Tuning an 84-residue minibinder against an Oleiphilus protein

The chemical problem at this site is how to cover a leucine-rich patch while accommodating the polar and charged side chains around it. Nonpolar surface generally gains from being buried, whereas a buried polar group needs a partner to replace the water it loses. The target is a pyridoxamine 5'-phosphate oxidase N-terminal domain-containing protein from an unclassified Oleiphilus.

Target sequence: MAKNPEISTEQIQTEIAELNEQIQTLQLATLGKDKEPCISYTPFLKTGSAYYIFISQLATHTHNLLAHPSLSILIIEDEDKSKNVFARKRLNLKCKAEELKQEDPEWNNILDGFEKRHGNTVKLLRSLPDFHLFRLTAVSGTYVKGFGQAFELTGDDIKHIKA

Starting binder: MSEEERMAKDFFDAVSPFIREHADEIGPDLARSLAKAPEHRRKAASAQALIDFADDLRREFPDSEFARELADDTEGAYPMIFGQ

Backbone model:
Amino acid sequence: MAKNPEISTEQIQTEIAELNEQIQTLQLATLGKDKEPCISYTPFLKTGSAYYIFISQLATHTHNLLAHPSLSILIIEDEDKSKNVFARKRLNLKCKAEELKQEDPEWNNILDGFEKRHGNTVKLLRSLPDFHLFRLTAVSGTYVKGFGQAFELTGDDIKHIKA
Amino acid sequence: MSEEERMAKDFFDAVSPFIREHADEIGPDLARSLAKAPEHRRKAASAQALIDFADDLRREFPDSEFARELADDTEGAYPMIFGQ
């Protein structure tokens, strides 16, 4: 069974892309007041080299990112889809956030993608002045697909982490 | 113009195209009533104003499919609004 050609960079990149398409929301860890950790989740769009979230001023994580733009995100398969809860397929990324404004030339293109992915409600939200669009650029991370199948991500590099 | 009035105007400008876009689904009488309702119920433009508007429509037009669908869409947006 595991007679084992090494998993190629291209295969891992394909699996990550499939996970990004399959999972609709990401979980995020942001830094709150007094450097307290804050955990939350939101729908996301992966396009090009970045992740995007579109979040309102009513949410604590929005204020956190405006004050401190470092965060981690988790994209993880659902428990009922996993063969083993201890080895759920997942992507954990350390990111930097950059806020885009309505006058940014990419704004409409990104939000058109959000609308296509998450539906008609985005059309209502995208015109509201108290929503913020963040571009999340991954600095480093880990992709896990099973026991002993963990991969370190640094920029474009993918390395198998020996268990 | 106060900040609240400006924000309310921005909300009505944002919602009006959505109401017009769904006019075939809700009929001309209800569409005209909804266009007047946003102005009548002016609130600061915001995610909270959208929530309040959807709640007001369901209360005022309890048999409207459009009001039901807008409330459902607004509730479906709660992860983007609240992060819950």

All structures and outcomes here come from computational prediction, and none has been measured in an assay.

In the starting model, binder helix 4 lays A77, P79, M80, I81 and F82 across a surface that includes target P43, L58, L125 and F131. From helix 1, binder F18 rests on target L124 and binder E21 forms a salt bridge with target K123. Binder A45 and the start of helix 3 meet target L58, L124, P129 and D130. Each mutant is made from the current lead and compared with it, beginning with this design.

1. A14Q is likely a setback. Binder A14, in helix 1, only grazes target S127, and with glutamine there the complex can no longer be placed with confidence. There may be too little room for a longer, polar side chain. The starting design remains the current lead.

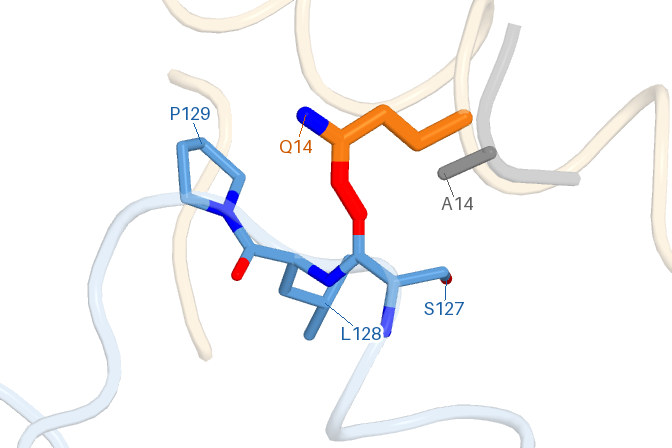
A14Q near target S127, L128 and P129, with the old side chain in gray, the new one in orange and target residues in blue. Here and below, any dashes link polar atoms that lie close in one sampled model; a bond that most other predictions lack is treated as absent in the text.

2. Should L70Y be made, recognition of the target is predicted to deteriorate. Binder L70, in helix 4, makes marginal contact with target L124, and the tyrosine mutant has no reliable pose. A bulky ring with a hydroxyl could disturb either the interface or the binder's own packing. Leucine stays.

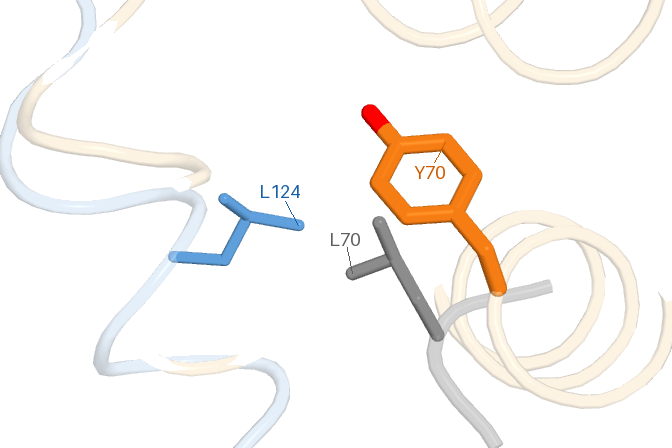
L70Y beside target L124.

3. Modeling suggests that, upon M80D, the binder loses affinity for the target. Binder M80, in helix 4, lies against target P43, F114, H118, V122 and L125, and its backbone hydrogen-bonds to that of target S56. Aspartate yields no dependable complex, plausibly because a short, charged group is costly to bury in such nonpolar surroundings. The edit is dropped.

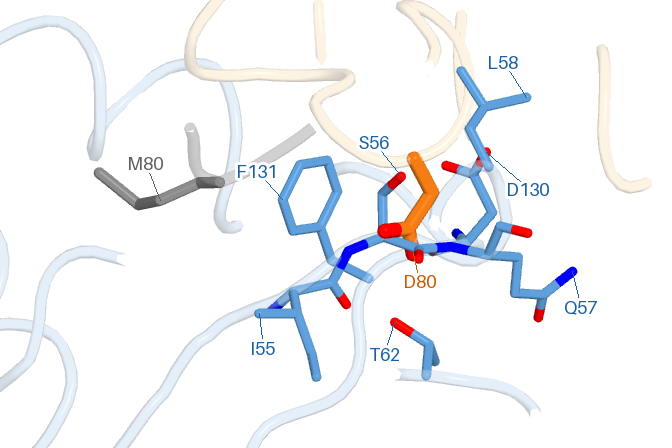
M80D laid onto the earlier design's pose, with target residues including S56, L58, D130 and F131.

4. A14P+M80G is likely a step backward. The parent has binder A14 near target S127 and binder M80 on the hydrophobic patch, while the mutant's placement is uncertain. Proline can disrupt helix 1, and glycine removes the methionine side chain while probably loosening helix 4. Either could be responsible, and neither is kept.

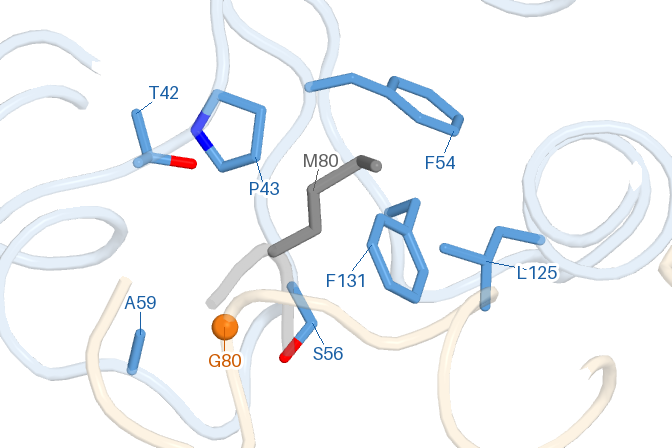
M80G laid onto the earlier design's pose, with target residues including P43, F54, L125 and F131.

5. Should A45P be made, recognition of the target is expected to improve greatly. Binder A45, in a loop, leans on target P129, whereas proline has no lasting target contact and the whole pose shifts. In binder helix 1, E3 and M7 now meet target L58, and R6 forms a salt bridge with target D130. In exchange, binder A47 loses its backbone hydrogen bond to target D130, and binder L50 and P79 leave target L124 and Y41, respectively. The benefit looks indirect, perhaps from a stiffer loop favoring an orientation that uses more of helix 1. This mutant becomes the current lead.

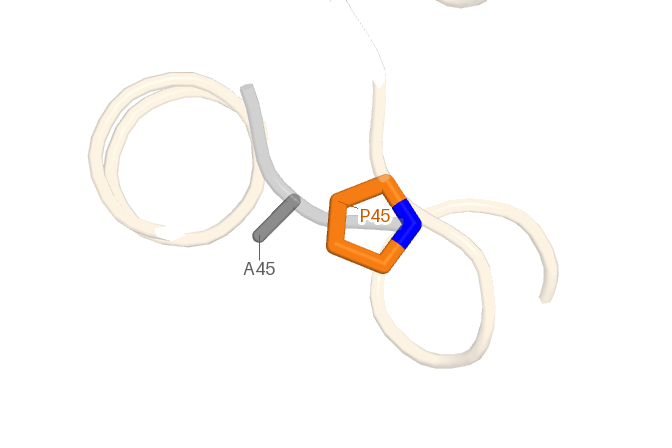
A45P, with the old binder laid onto the new pose and no target residue close enough to draw.

6. Modeling suggests that, upon D73Q, the binder loses a great deal of affinity. In the current lead, D73 of helix 4 sits against target N120 and T121, hydrogen-bonding to the threonine's side chain and backbone. Glutamine touches target N120 and L124 but lacks those bonds. Also lost are binder F11 on target L124, binder F18 on target N120, and the salt bridge from binder E21 to target K123. A short carboxylate seems well suited to the donors on this target helix, and D73 stays.

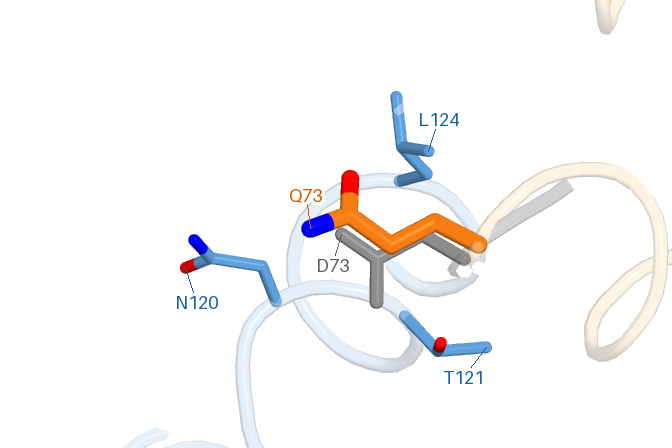
D73Q with target N120, T121 and L124.

7. G76F is likely a major setback. Binder G76, in helix 4, just brushes target T121. Phenylalanine makes fuller contact with it, but binder D73 loses its bond to the T121 backbone, and binder F11 and F18 come off target L124 and N120, respectively. The ring may act as a wedge that separates neighboring surfaces. It is not carried forward.

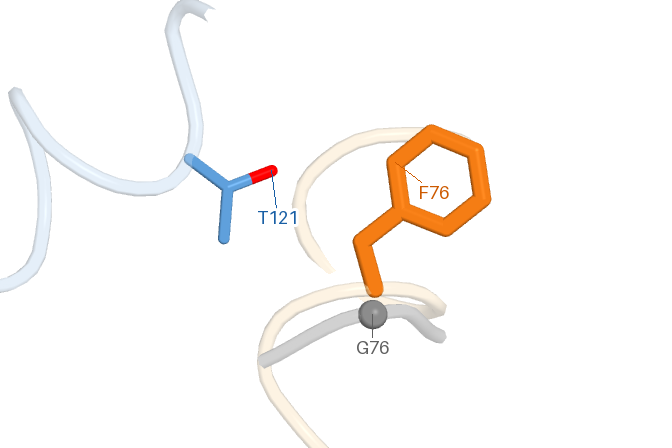
G76F beside target T121.

8. Should V15Q be made, predicted recognition deteriorates sharply. At this helix 1 position, valine and glutamine alike hardly reach target L124, and the only contact lost is between binder F18 and target N120. That does little to explain so large a drop, though a polar amide might unsettle the binder's local packing. Valine is retained.

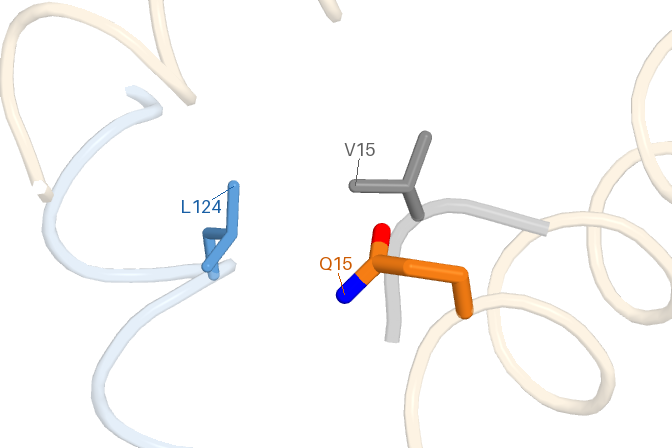
V15Q beside target L124.

9. Modeling suggests that, upon M7V+D73L, affinity falls steeply. Binder M7, in helix 1, contacts target L58 and D130, which the shorter valine fails to hold. Leucine at binder position 73 still meets target N120, but its side chain cannot hydrogen-bond to T121. The pose shifts, restoring some starting contacts of helix 3 while binder E3, R6 and D10 lose theirs with target L58, D130 and P129. The result agrees with D73Q, although M7V may share the blame. Both edits are discarded.

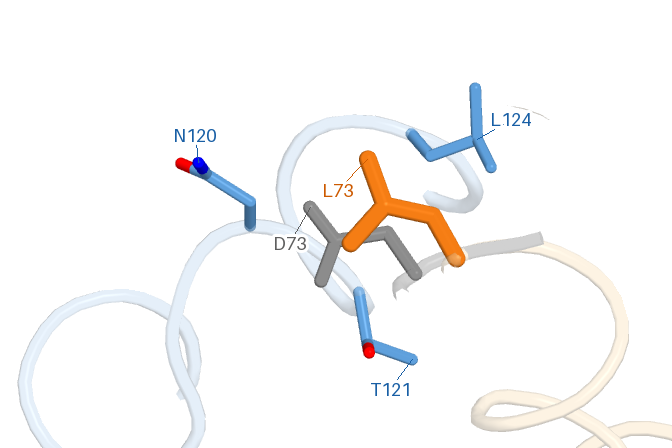
D73L with target N120, T121 and L124.

10. P17D is likely an improvement. Neither proline nor aspartate at this helix 1 position keeps a contact with the target, so the contacts do not explain the gain. One possibility is that replacing proline restores a backbone hydrogen bond and steadies the helix that presents binder F18 and E21. The current lead now carries P17D+A45P.

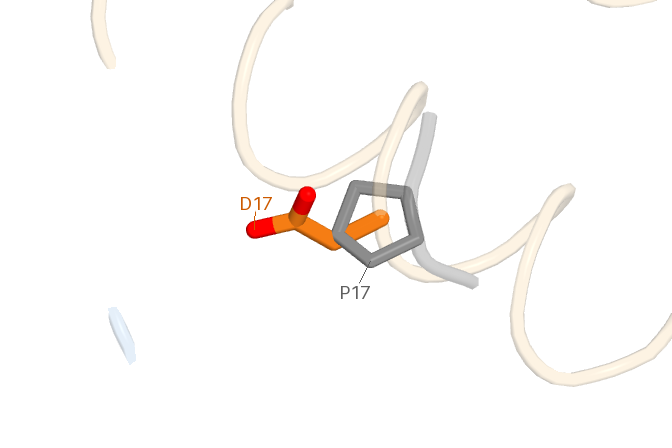
P17D, with no target residue near enough to be shown.

11. Should G76A be made, recognition is predicted to continue essentially unaltered. Alanine turns the glycine's glancing contact with target T121 into real packing, and binder M80 picks up target P43, while binder D73 loses its bond to the T121 backbone. A methyl group apparently fits where a phenyl ring does not. Since G76F loses the same bond, that loss alone probably does not explain its large penalty. The current lead keeps glycine.

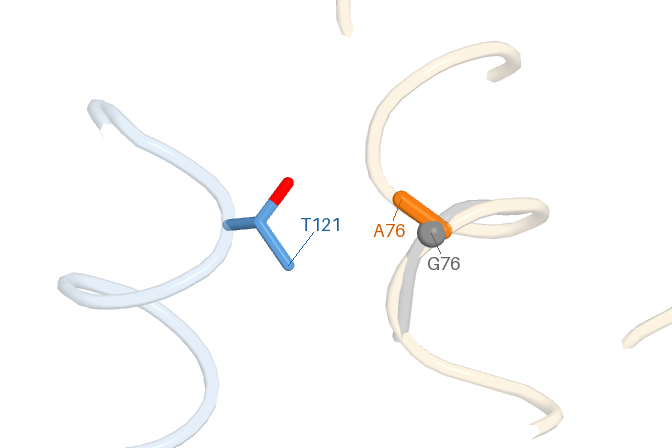
G76A beside target T121.

12. Modeling suggests that, upon F11V, the binder gives up much of its affinity. Binder F11, in helix 1, presses against target L124, whereas valine merely skims target L125 and L128. Binder A14 moves onto target L124 and binder D10 trades target P129 for L128, but binder I81 leaves L128 and binder D73 loses its bond to the target T121 backbone. A small, branched side chain probably cannot fill the space beside these leucines as the ring does. F11 stays.

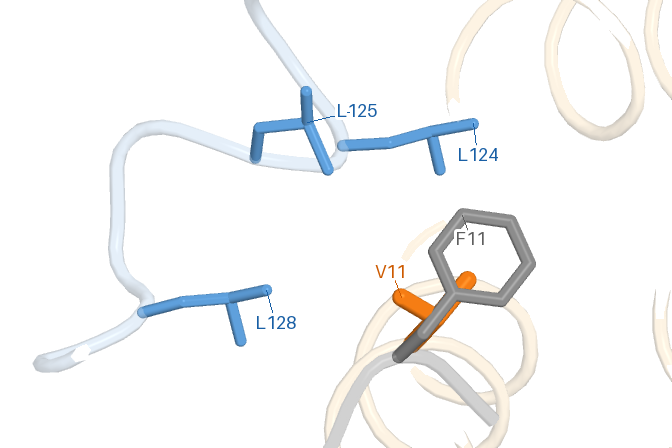
F11V with target L124, L125 and L128.

13. E4Q+F82N is likely a severe setback. Binder E4 in helix 1 and F82 in helix 4 each touch target L58 only lightly, yet the mutant has no trustworthy pose. Exchanging an aromatic ring for a small amide is the bigger chemical change and might weaken helix 4, but its effect cannot be separated from removing the charge at position 4. Neither edit is kept.

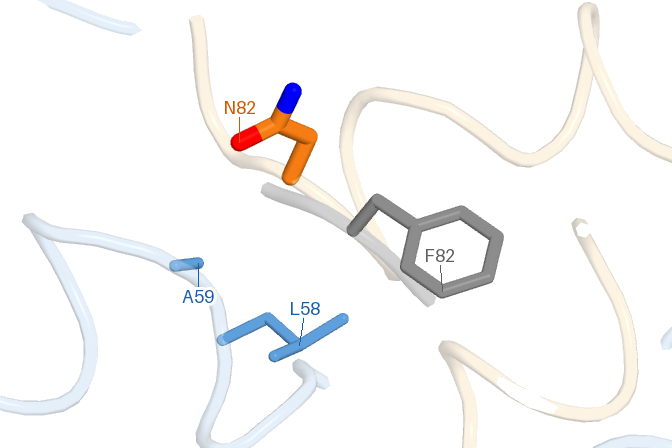
F82N with target L58 and A59.

14. Should E3L+P79A be made, recognition is expected to improve. Binder E3, in helix 1, contacts target L58 but puts a negative charge near target D130. Leucine lies against target Q57, L58 and D130 without that repulsion. Binder position 79 has no persistent target contact before or after, though removing proline may regularize helix 4. Binder M80 gains target P43 and binder Q84 gains target H61, while binder D10 and I81 release target P129 and L128, respectively. Either edit could supply the benefit, and both join the current lead.

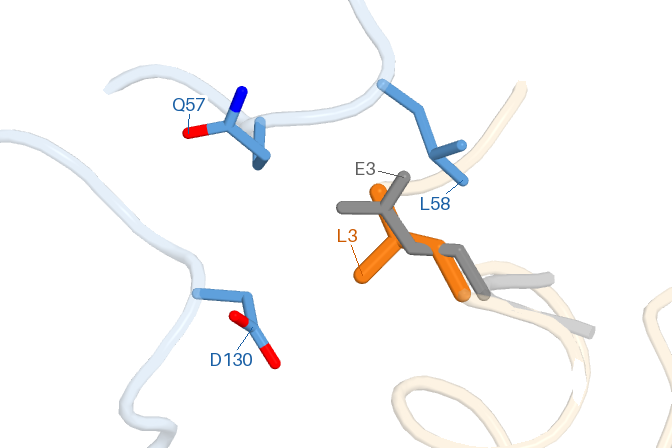
E3L with target Q57, L58 and D130.

15. Modeling suggests that, upon V15W, the binder loses affinity. Tryptophan settles against target L124, which valine scarcely reaches, and binder D10 regains target P129. These added contacts do not account for the decline. The large indole may strain nearby packing, and the edit is dropped.

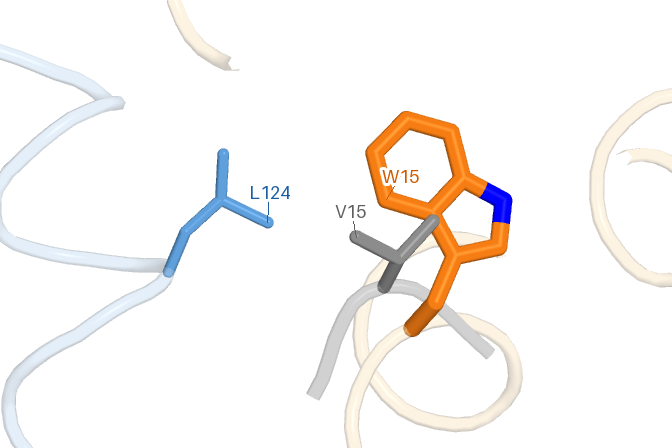
V15W beside target L124.

16. Q84L is likely a wash. Q84, the binder's last residue, rests on target A59 and H61 and hydrogen-bonds to the histidine. Leucine holds no stable contact, and binder M80 slips off target P43. The terminal contacts seem to be worth little, perhaps because ordering a flexible tail offsets what they provide. The current lead is unchanged.

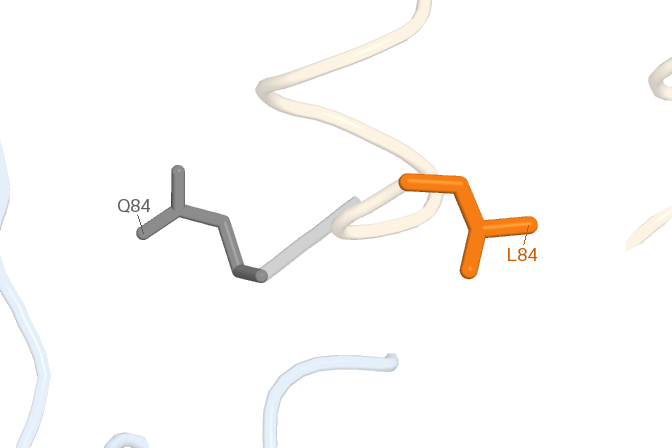
Q84L, with the old binder laid onto the new pose and no target residue within drawing range.

17. Should V15A+A35L be made, predicted recognition stays about the same. Alanine at binder position 15 grazes target L124 much as valine does, and position 35, in helix 2, has no regular target contact in either form. Binder L70 gains packing against target L124. Together with V15Q and V15W, this suggests that position 15 prefers a small nonpolar residue, although compensation by A35L is possible. The pair is not adopted.

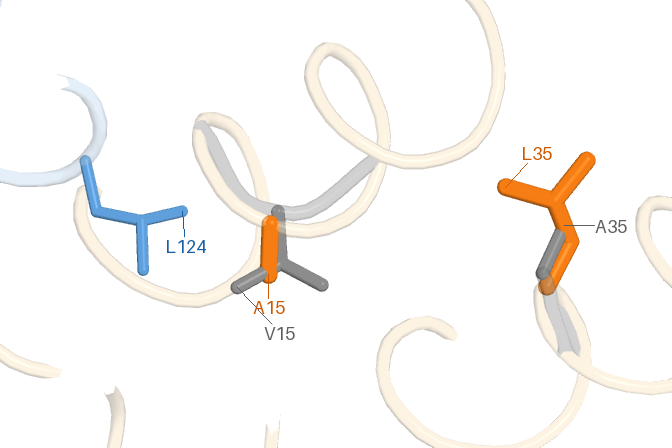
V15A+A35L, with target L124.

18. Modeling suggests that, upon Q84G, the binder retains its affinity. Glycine gives up the glutamine's contacts with target A59 and H61, including the hydrogen bond, and binder M80 again leaves target P43. As with Q84L, these interactions appear dispensable. The current lead keeps Q84.

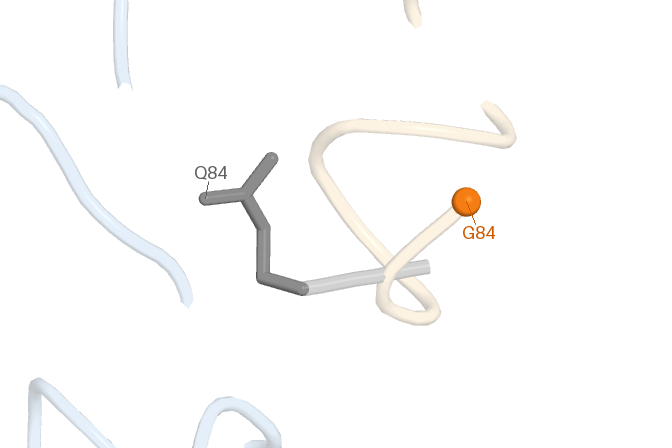
Q84G, with the old binder laid onto the new pose and no target residue close enough to show.

The best design overall is the mutant from paragraph 14, which carries E3L+P17D+A45P+P79A. It is predicted to bind far better than the start, and its interface is modeled with confidence.

Final binder: MSLEERMAKDFFDAVSDFIREHADEIGPDLARSLAKAPEHRRKAPSAQALIDFADDLRREFPDSEFARELADDTEGAYAMIFGQ

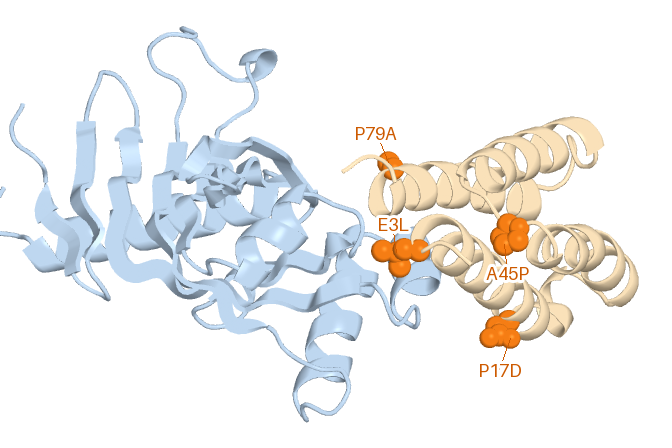
The whole final complex, with the target in pale blue, the binder in pale orange and the side chains of E3L+P17D+A45P+P79A as orange spheres.

For this target, the predictions favor nonpolar coverage from binder helices 1 and 4. Binder L3, M7 and F82 cover target L58, the aromatic F11 and F18 cover target L124, and A77, M80 and I81 cover target L125, with M80 and I81 also reaching target F131. Single edits support a large hydrophobic residue at position 11 and, in the starting pose, methionine over aspartate at 80. The other assignments rest on modeled contacts or paired edits.

Around that patch, the predictions favor aspartate at binder position 73 to hydrogen-bond with target T121. The best model also pairs binder R6 with target D130 and binder E21 with target K123, though neither binder residue is edited here. Away from direct contact, proline is favored in the loop at 45, while the better designs replace the helical prolines at 17 and 79, the latter only alongside E3L.

The predictions argue against a bulky residue at binder position 76, a polar or very large one at 15, and the loss of aspartate at 73. Glutamine at 14 and tyrosine at 70 fare poorly in the starting design, and an acid at position 3, close to target D130, may also be worth avoiding. Position 84 appears tolerant, despite the hydrogen bond it makes in the model.